Nanobody edits against a BrnT family toxin from Oxalobacteraceae

Target, the BrnT family toxin: MQITFDPEKDKLNRRKHGVSLSRAMDFEWEHAVTWLDQRFEYGESRVCALGMIGVRLHFMAFVEKRGVLRIISLRKANVNEERRYAETT

Starting nanobody binder, numbered sequentially along the chain: QVQLQESGGGLVQAGGSLRLSCAASGQTFSLSRMGWFRQAPGKEREFVALIITWVGKAYYADSVQGRFTISRDNAETTVYLQMNSLKPEDTAVYYCAASTYGYARRESGVDYWGQGTQVTVSS

A model of the two together, with the target as the first chain:
Amino acid sequence: MQITFDPEKDKLNRRKHGVSLSRAMDFEWEHAVTWLDQRFEYGESRVCALGMIGVRLHFMAFVEKRGVLRIISLRKANVNEERRYAETT
Amino acid sequence: QVQLQESGGGLVQAGGSLRLSCAASGQTFSLSRMGWFRQAPGKEREFVALIITWVGKAYYADSVQGRFTISRDNAETTVYLQMNSLKPEDTAVYYCAASTYGYARRESGVDYWGQGTQVTVSS
């Protein structure tokens, strides 16, 4: 798996959410739930995911192309997302 | 659209080995997960094995861990299930499964199913 991200977006994500985009390397994919972002407006499809990093559920947004994941945002999941995850898994 | 074609099922003696294949065709570039489920008579279809394309790792149900190996041929978008040390309780119809999104370890998260191939393990 290859992960990329914009250093400026990583800086913003750390400031806003307290999480580095580099933590995407620790994302647990076996039990991840993924879906297409319906708010997408342009020619690039954004994927959303709920999955564990360590003992805490996280939300991640990314674009996948030819096995490379460009991470857009990463944060701890909120209550509604935890409920969705529990219902889906 | 994706089509899945399974092969390799059959009758095998307990302790033996069998290799299942699943060839995917169509718009396969969108598949993030491929794997296998199985359904024994009178039972619900259950997860067996999963390979995740962008992670490059395989995951297994506890009941088959250490006996079964899933692998993928990138060039042909074909997955294999090598089944070793087979037991009578492995007797089932085996289904290839593929998904773009969702939760792949549950039936509801599977987008595409193969037709199924029978595996029968005699004692």

All structures and effects on binding described here come from computation, not experiment.

1. The binder edits Arg33Gln/Lys57Leu give a much higher predicted affinity than the starting design. In CDR1, Gln33 keeps the arginine's hydrogen bond to target Thr34 and adds one to the backbone of target Ala32, while neighbouring Ser32 also bonds to Thr34. In CDR2, Leu57 rests against target Met1 and Trp29, where lysine made no steady contact, although binder Trp54 leaves target Trp29, Phe62 and Glu64. Either edit could be responsible, and both carry forward as the running best.

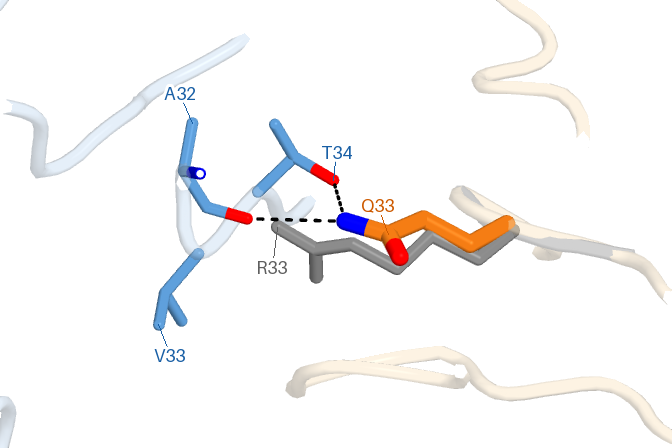
Arg33Gln near target Ala32, Val33 and Thr34, with the old binder laid onto the new pose; the old side chain is gray, the new one orange and target residues blue. Each close-up shows one of several predicted models, with close polar atoms joined by dashes; only those that persist from model to model count as bonds in the text.

2. With Gln33Arg/Thr53Ser, predicted affinity is much lower than for the running best. Arg33 bonds to the backbone of the target loop at Trp29, Glu30 and Ala32 but lets go of target Thr34, and binder Ser32 and Gly102 also lose hydrogen bonds to Thr34. Neither residue at CDR2 position 53 makes steady contact, so the weakened hold on this strand is the likelier cause.

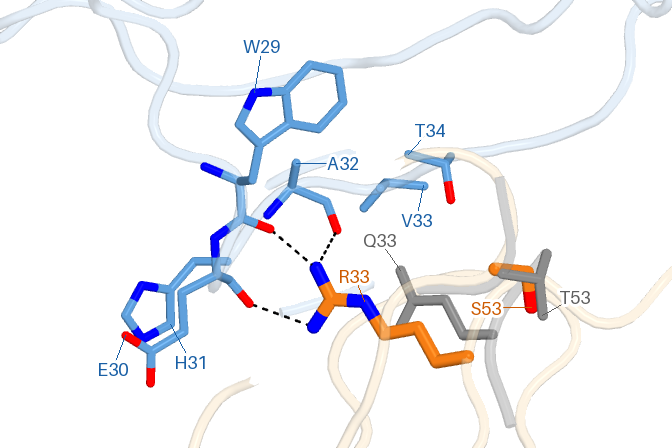
Gln33Arg/Thr53Ser with target Trp29 through Thr34.

3. Leu57Ala/Tyr59Trp lowers predicted affinity. Trp59 touches target Trp29 and Glu30 as the tyrosine did, but Ala57 no longer reaches target Met1 and Trp29. The lost hydrophobic cover is a plausible cause, although the two CDR2 edits are not separated.

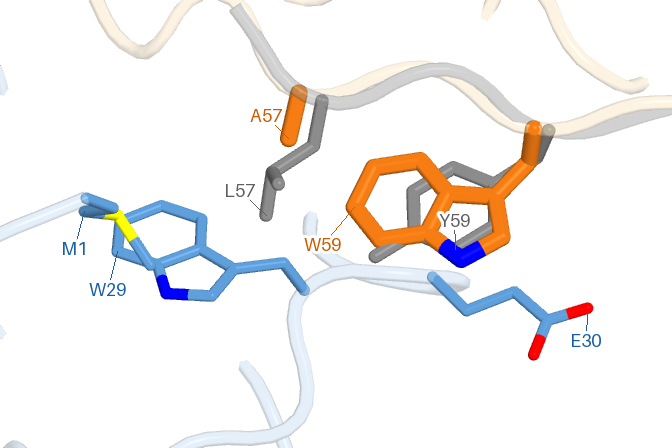
Leu57Ala/Tyr59Trp beside target Met1, Trp29 and Glu30.

4. Predicted affinity is also lower for Tyr59Thr. The short threonine still meets target Glu30 but loses target Trp29, suggesting that the reach of the tyrosine ring is useful here.

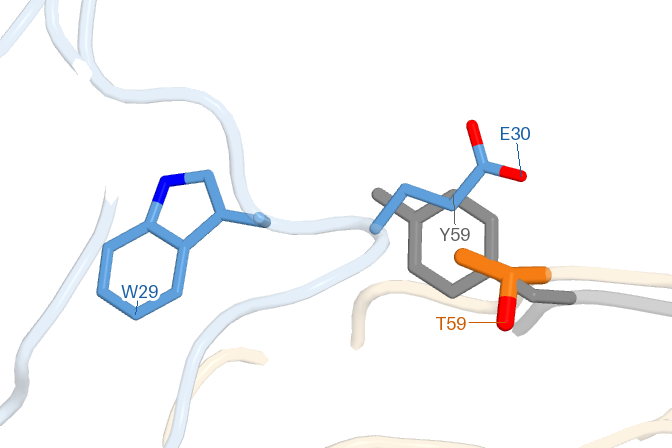
Tyr59Thr beside target Trp29 and Glu30.

5. The Trp54Phe/Ser99Leu mutant has higher predicted affinity and becomes the running best. In CDR2, Trp54 had been lying against target Trp35, Leu36 and Val47, and the smaller Phe54 retains Leu36 and Val47. CDR3 position 99 has no steady target contact before or after. A better ring fit or an effect on CDR3 shape is possible, but the contacts do not explain the gain.

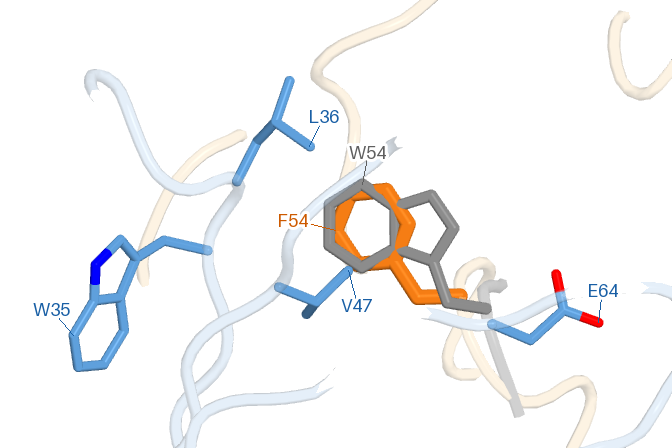
Trp54Phe with target Trp35, Leu36, Val47 and Glu64.

6. Ser32His leaves predicted affinity much lower. The serine hydrogen-bonded to the backbone and side chain of target Thr34, whereas histidine makes no steady contact. Binder Gln33 loses its hydrogen bonds too, binder Phe29 leaves target Leu36, and Phe54 shifts toward target Trp29, Phe62 and Glu64. The ring is probably too bulky for a place where a small hydroxyl sits close to the strand.

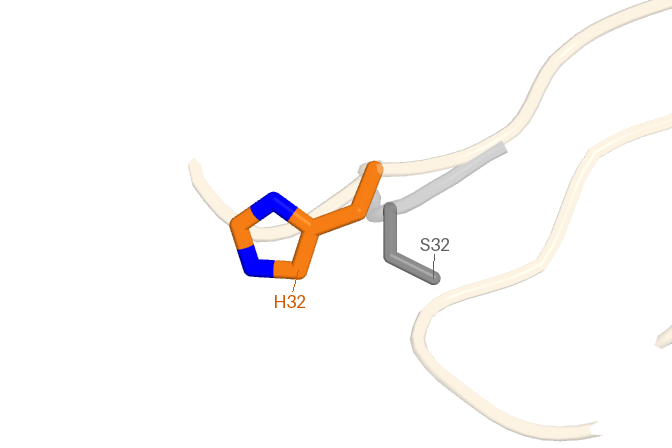
Ser32His, with the old binder laid onto the new pose and no target residue near enough to draw.

7. For Arg106Lys, predicted affinity is about the same, and the edit is not kept. This CDR3 lysine preserves the contact and backbone hydrogen bond with the target's terminal Thr89 but loses the bond to the backbone of target Glu87, which appears dispensable.

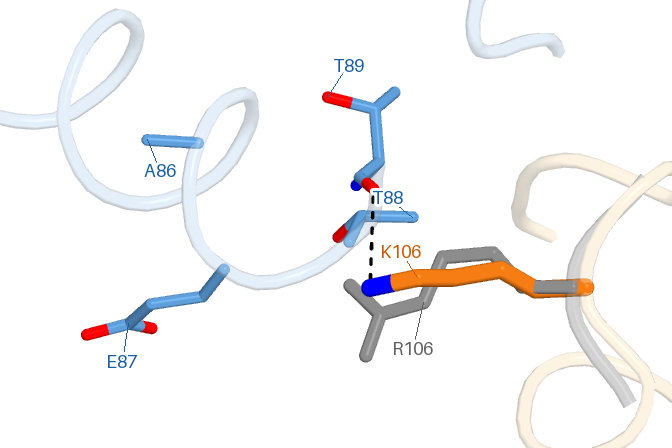
Arg106Lys beside target Ala86 through Thr89.

8. Leu57Ile/Leu99Ile results in much lower predicted affinity. Ile57 still touches target Met1 and Trp29, position 99 still has no steady contact, and binder Tyr59 even gains a hydrogen bond to the backbone of target Glu30. These contacts do not account for the drop. Isoleucine branches closer to the backbone, which might disturb either loop.

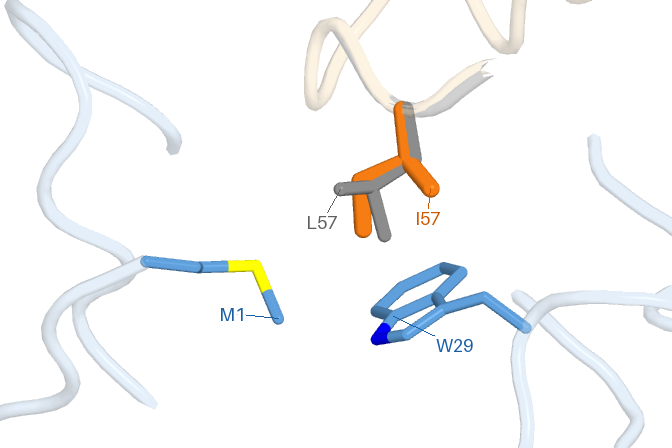
Leu57Ile beside target Met1 and Trp29.

9. Predicted affinity is much lower with Gln33Leu/Tyr59Thr. Leucine's side chain cannot form the hydrogen bonds that glutamine made to target Ala32 and Thr34, and Thr59 again misses target Trp29. Binder Ser32 also loses a bond to Thr34, while Arg105 and Arg106 lose packing against target His31 and Thr89, respectively. Tyr59Thr alone cost less in an earlier background, so removing the amide probably adds to the loss.

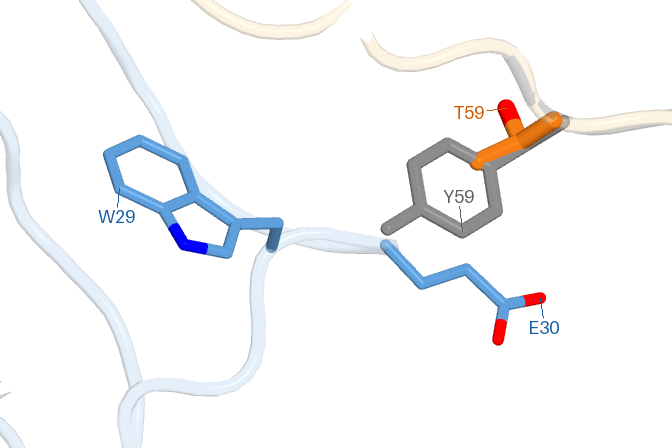
Tyr59Thr in the double mutant, beside target Trp29 and Glu30.

10. Arg105Gly yields higher predicted affinity and is carried into the running best. The CDR3 arginine lay against target Glu30 and His31 and formed a salt bridge with Glu30. Glycine makes no steady contact, and binder Tyr103 also loses its hydrogen bond to His31, so the contacts offer no explanation. An exposed salt bridge can be worth little, and glycine may let the loop settle more easily.

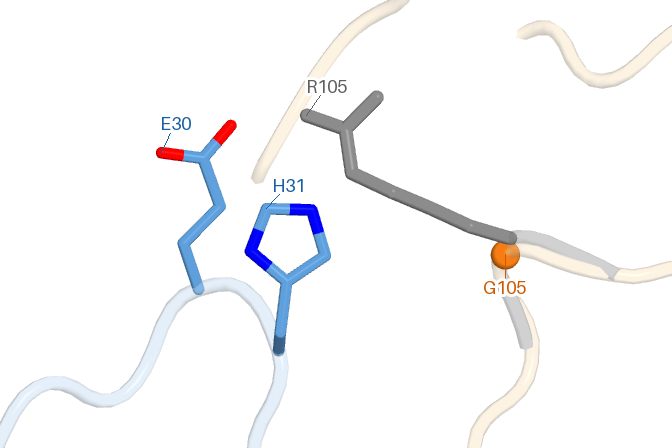
Arg105Gly near target Glu30 and His31.

11. The Gly102Ser mutant is much lower in predicted affinity. Gly102 in CDR3 forms a backbone-to-backbone hydrogen bond with target Thr34, and with serine the complex cannot be modelled reliably. Such a close approach may leave no room for a side chain, or may need a backbone conformation that favors glycine.

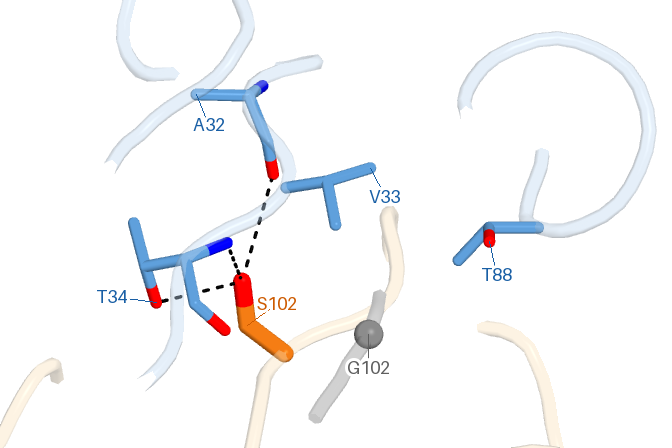
Gly102Ser with target Ala32, Val33, Thr34 and Thr88.

12. Gln33Phe/Tyr103Asn gives much lower predicted affinity. Phe33 only grazes target Ala32 and Thr34, and binder Ser32 and Gly102 lose hydrogen bonds to Thr34. In CDR3, Asn103 stays against target His31 and bonds to the backbone of target Glu30 and Ala32, but lacks the tyrosine's contact with target Thr89. The new polar contacts apparently cannot offset these losses, though neither edit is isolated.

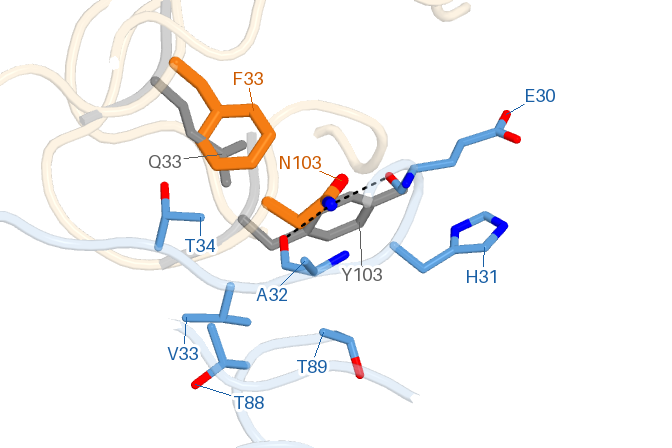
Gln33Phe/Tyr103Asn with target Glu30 through Thr34, Thr88 and Thr89.

13. With Phe54Asn/Tyr101Glu, predicted affinity is much lower. Phe54 covered target Leu36 and Val47, while Tyr101 in CDR3 lay against target Val33 and Trp35 on the strand and Arg84 on a helix. The mutant has no dependable pose. Small polar or charged groups probably suit these largely hydrophobic surfaces poorly, even with Arg84 nearby as a possible partner for glutamate.

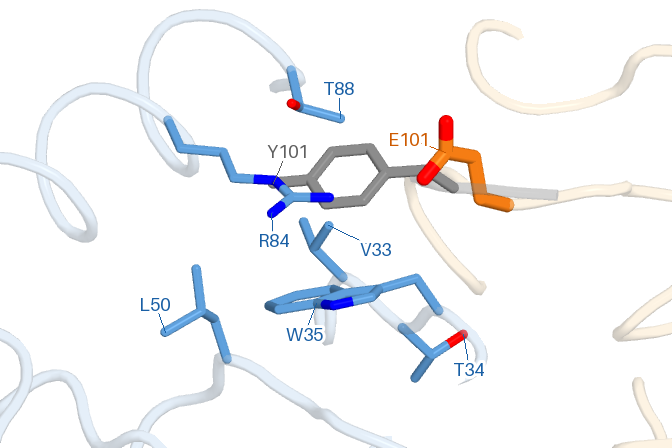
Tyr101Glu with target Val33, Trp35, Leu50 and Arg84.

14. Phe54Ile/Tyr101Arg likewise has much lower predicted affinity. Ile54 retains only target Val47, Arg101 retains only target Trp35, and binder Phe29 loses target Leu36. Reduced packing is a likely cause, and a positive charge near target Arg84 may add to it.

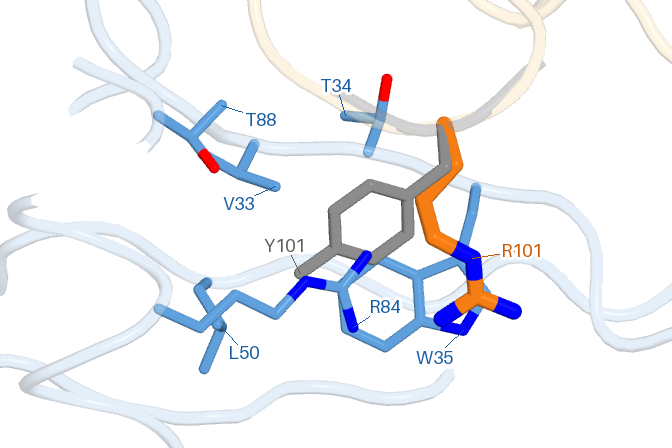
Tyr101Arg with target Val33, Trp35, Leu50 and Arg84.

15. Predicted affinity is lower for Phe54Arg/Tyr59Arg. Arg54 still lies along target Leu36 and Val47. Arg59 gains a salt bridge to target Glu30 and a hydrogen bond to target His31 but gives up target Trp29. Binder Phe29 moves from target Leu36 to Gln38, and binder Ile52 picks up target Thr34. As with Tyr59Thr, losing the ring against Trp29 may matter, as may placing a charge on a hydrophobic patch at position 54.

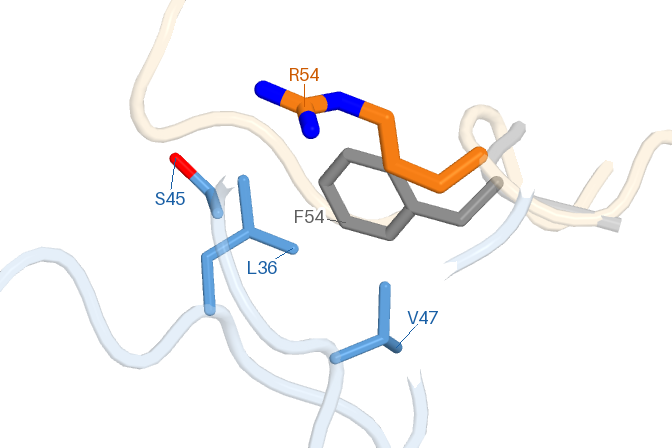
Phe54Arg beside target Leu36, Ser45 and Val47.

16. Tyr103Ile on its own makes predicted affinity much lower. The tyrosine spanned target His31 and Thr89, and no reliable pose is found with isoleucine. Since the asparagine mutant also fared poorly, this position seems to need the length and flat face of a ring.

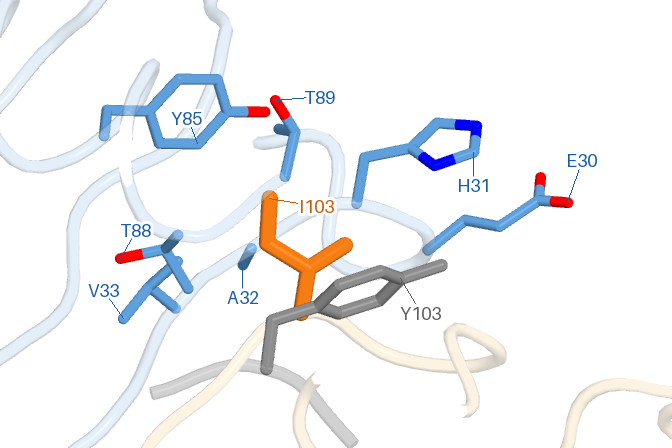
Tyr103Ile with target His31, Val33, Tyr85, Thr88 and Thr89.

17. Ser30Met/Arg106Asn leaves predicted affinity essentially unchanged and is not adopted. In CDR1, Met30 only brushes target Leu36, as the serine did. Asn106 trades the arginine's contacts with target Thr89 for a hydrogen bond to the backbone of target Thr88. Both positions look tolerant, and 106 does not appear to need a positive charge.

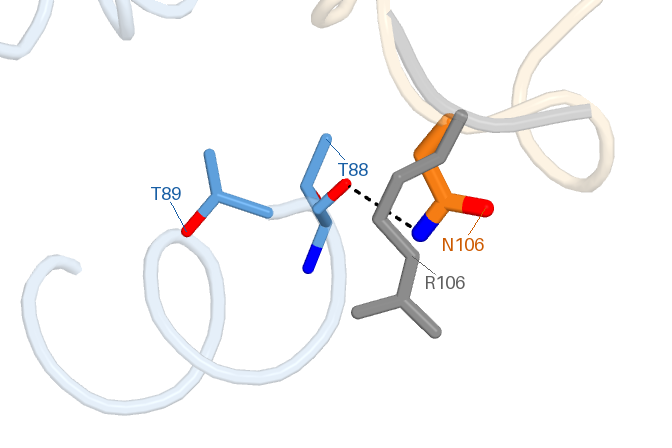
Arg106Asn beside target Thr88 and Thr89.

18. For Ser32Arg/Val55Tyr, predicted affinity is much lower. The edits replace the serine bonded to target Thr34 and the CDR2 valine nestled among target Trp29, Phe62 and Leu69, and the resulting pose is too uncertain to interpret. Either larger side chain could crowd the interface, and Ser32His already points to limited room at position 32.

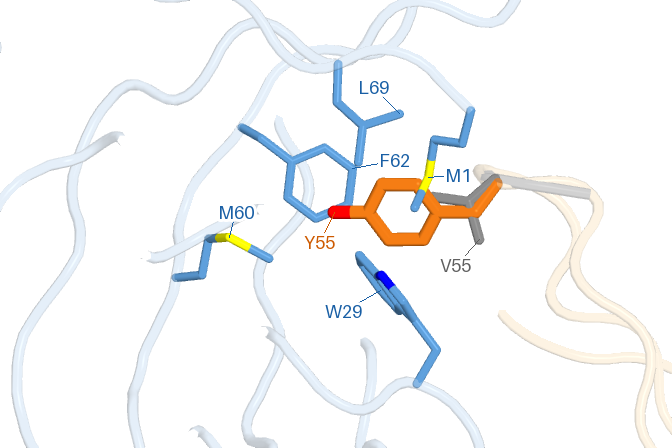
Val55Tyr near target Met1, Trp29, Met60, Phe62 and Leu69, with the mutant laid onto the earlier design's pose.

19. Gln33Arg/Leu57Lys, which restores two starting residues, has much lower predicted affinity. Glutamine's hydrogen bonds to target Ala32 and Thr34 and leucine's contacts with target Met1 and Trp29 give way to a complex with no trustworthy pose. This agrees with mutant 1 in favoring the neutral pair over two long, positive side chains.

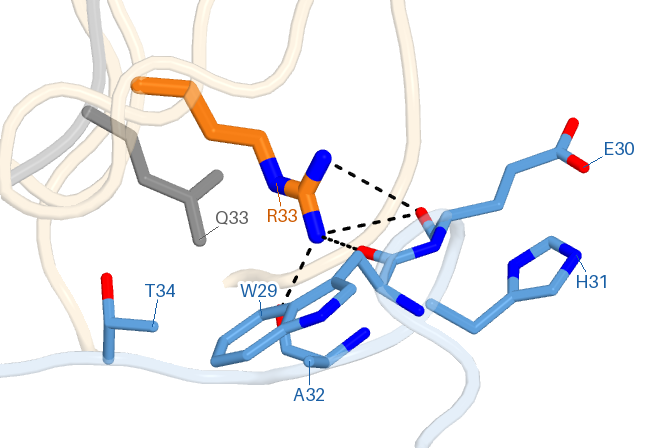
Gln33Arg with target Trp29, Glu30, His31, Ala32 and Thr34.

The best design overall is mutant 10, which carries Arg33Gln/Trp54Phe/Lys57Leu/Ser99Leu/Arg105Gly. Its interface is modelled with confidence, and its predicted affinity is much higher than that of the starting design.

Final sequence: QVQLQESGGGLVQAGGSLRLSCAASGQTFSLSQMGWFRQAPGKEREFVALIITFVGLAYYADSVQGRFTISRDNAETTVYLQMNSLKPEDTAVYYCAALTYGYAGRESGVDYWGQGTQVTVSS

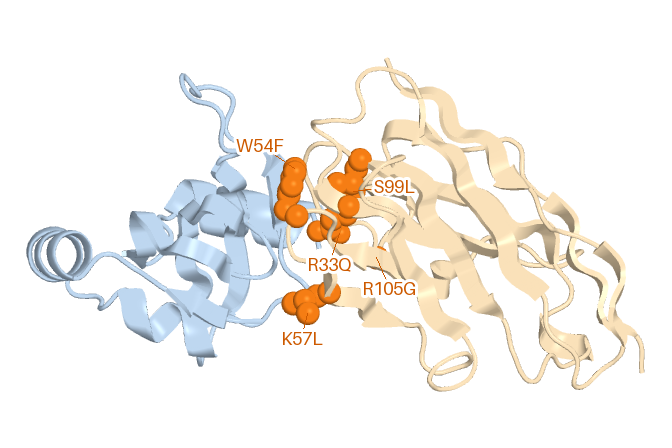
The whole final complex, with the target pale blue, the binder pale orange and side chains that differ from the start as orange spheres.

The predictions favor a binder that holds the target strand at Thr34 through hydrogen bonds from a small Ser32, a neutral Gln33 amide and the backbone of Gly102. Around this centre they favor hydrophobic cover: binder Ile52, Val55, Leu57 and Tyr59 on target Trp29, and binder Phe29 and Phe54 on the patch formed by target Leu36 and Val47. In CDR3, they favor aromatic rings, with Tyr101 against target Val33, Trp35 and Arg84, and Tyr103 between target His31 and Thr89. Several of these preferences rest on paired edits, and those for binder Phe29 and Ile52 on contacts alone.

Binder positions 30 and 106 appear permissive, and glycine is preferred to arginine at 105, so a salt bridge to target Glu30 seems unnecessary. The predictions argue against bulk at binder positions 32 and 102, arginine or hydrophobic residues at 33, replacing both Leu57 and Leu99 with isoleucine, and exchanging the rings at 54, 59, 101 and 103 for smaller or charged side chains.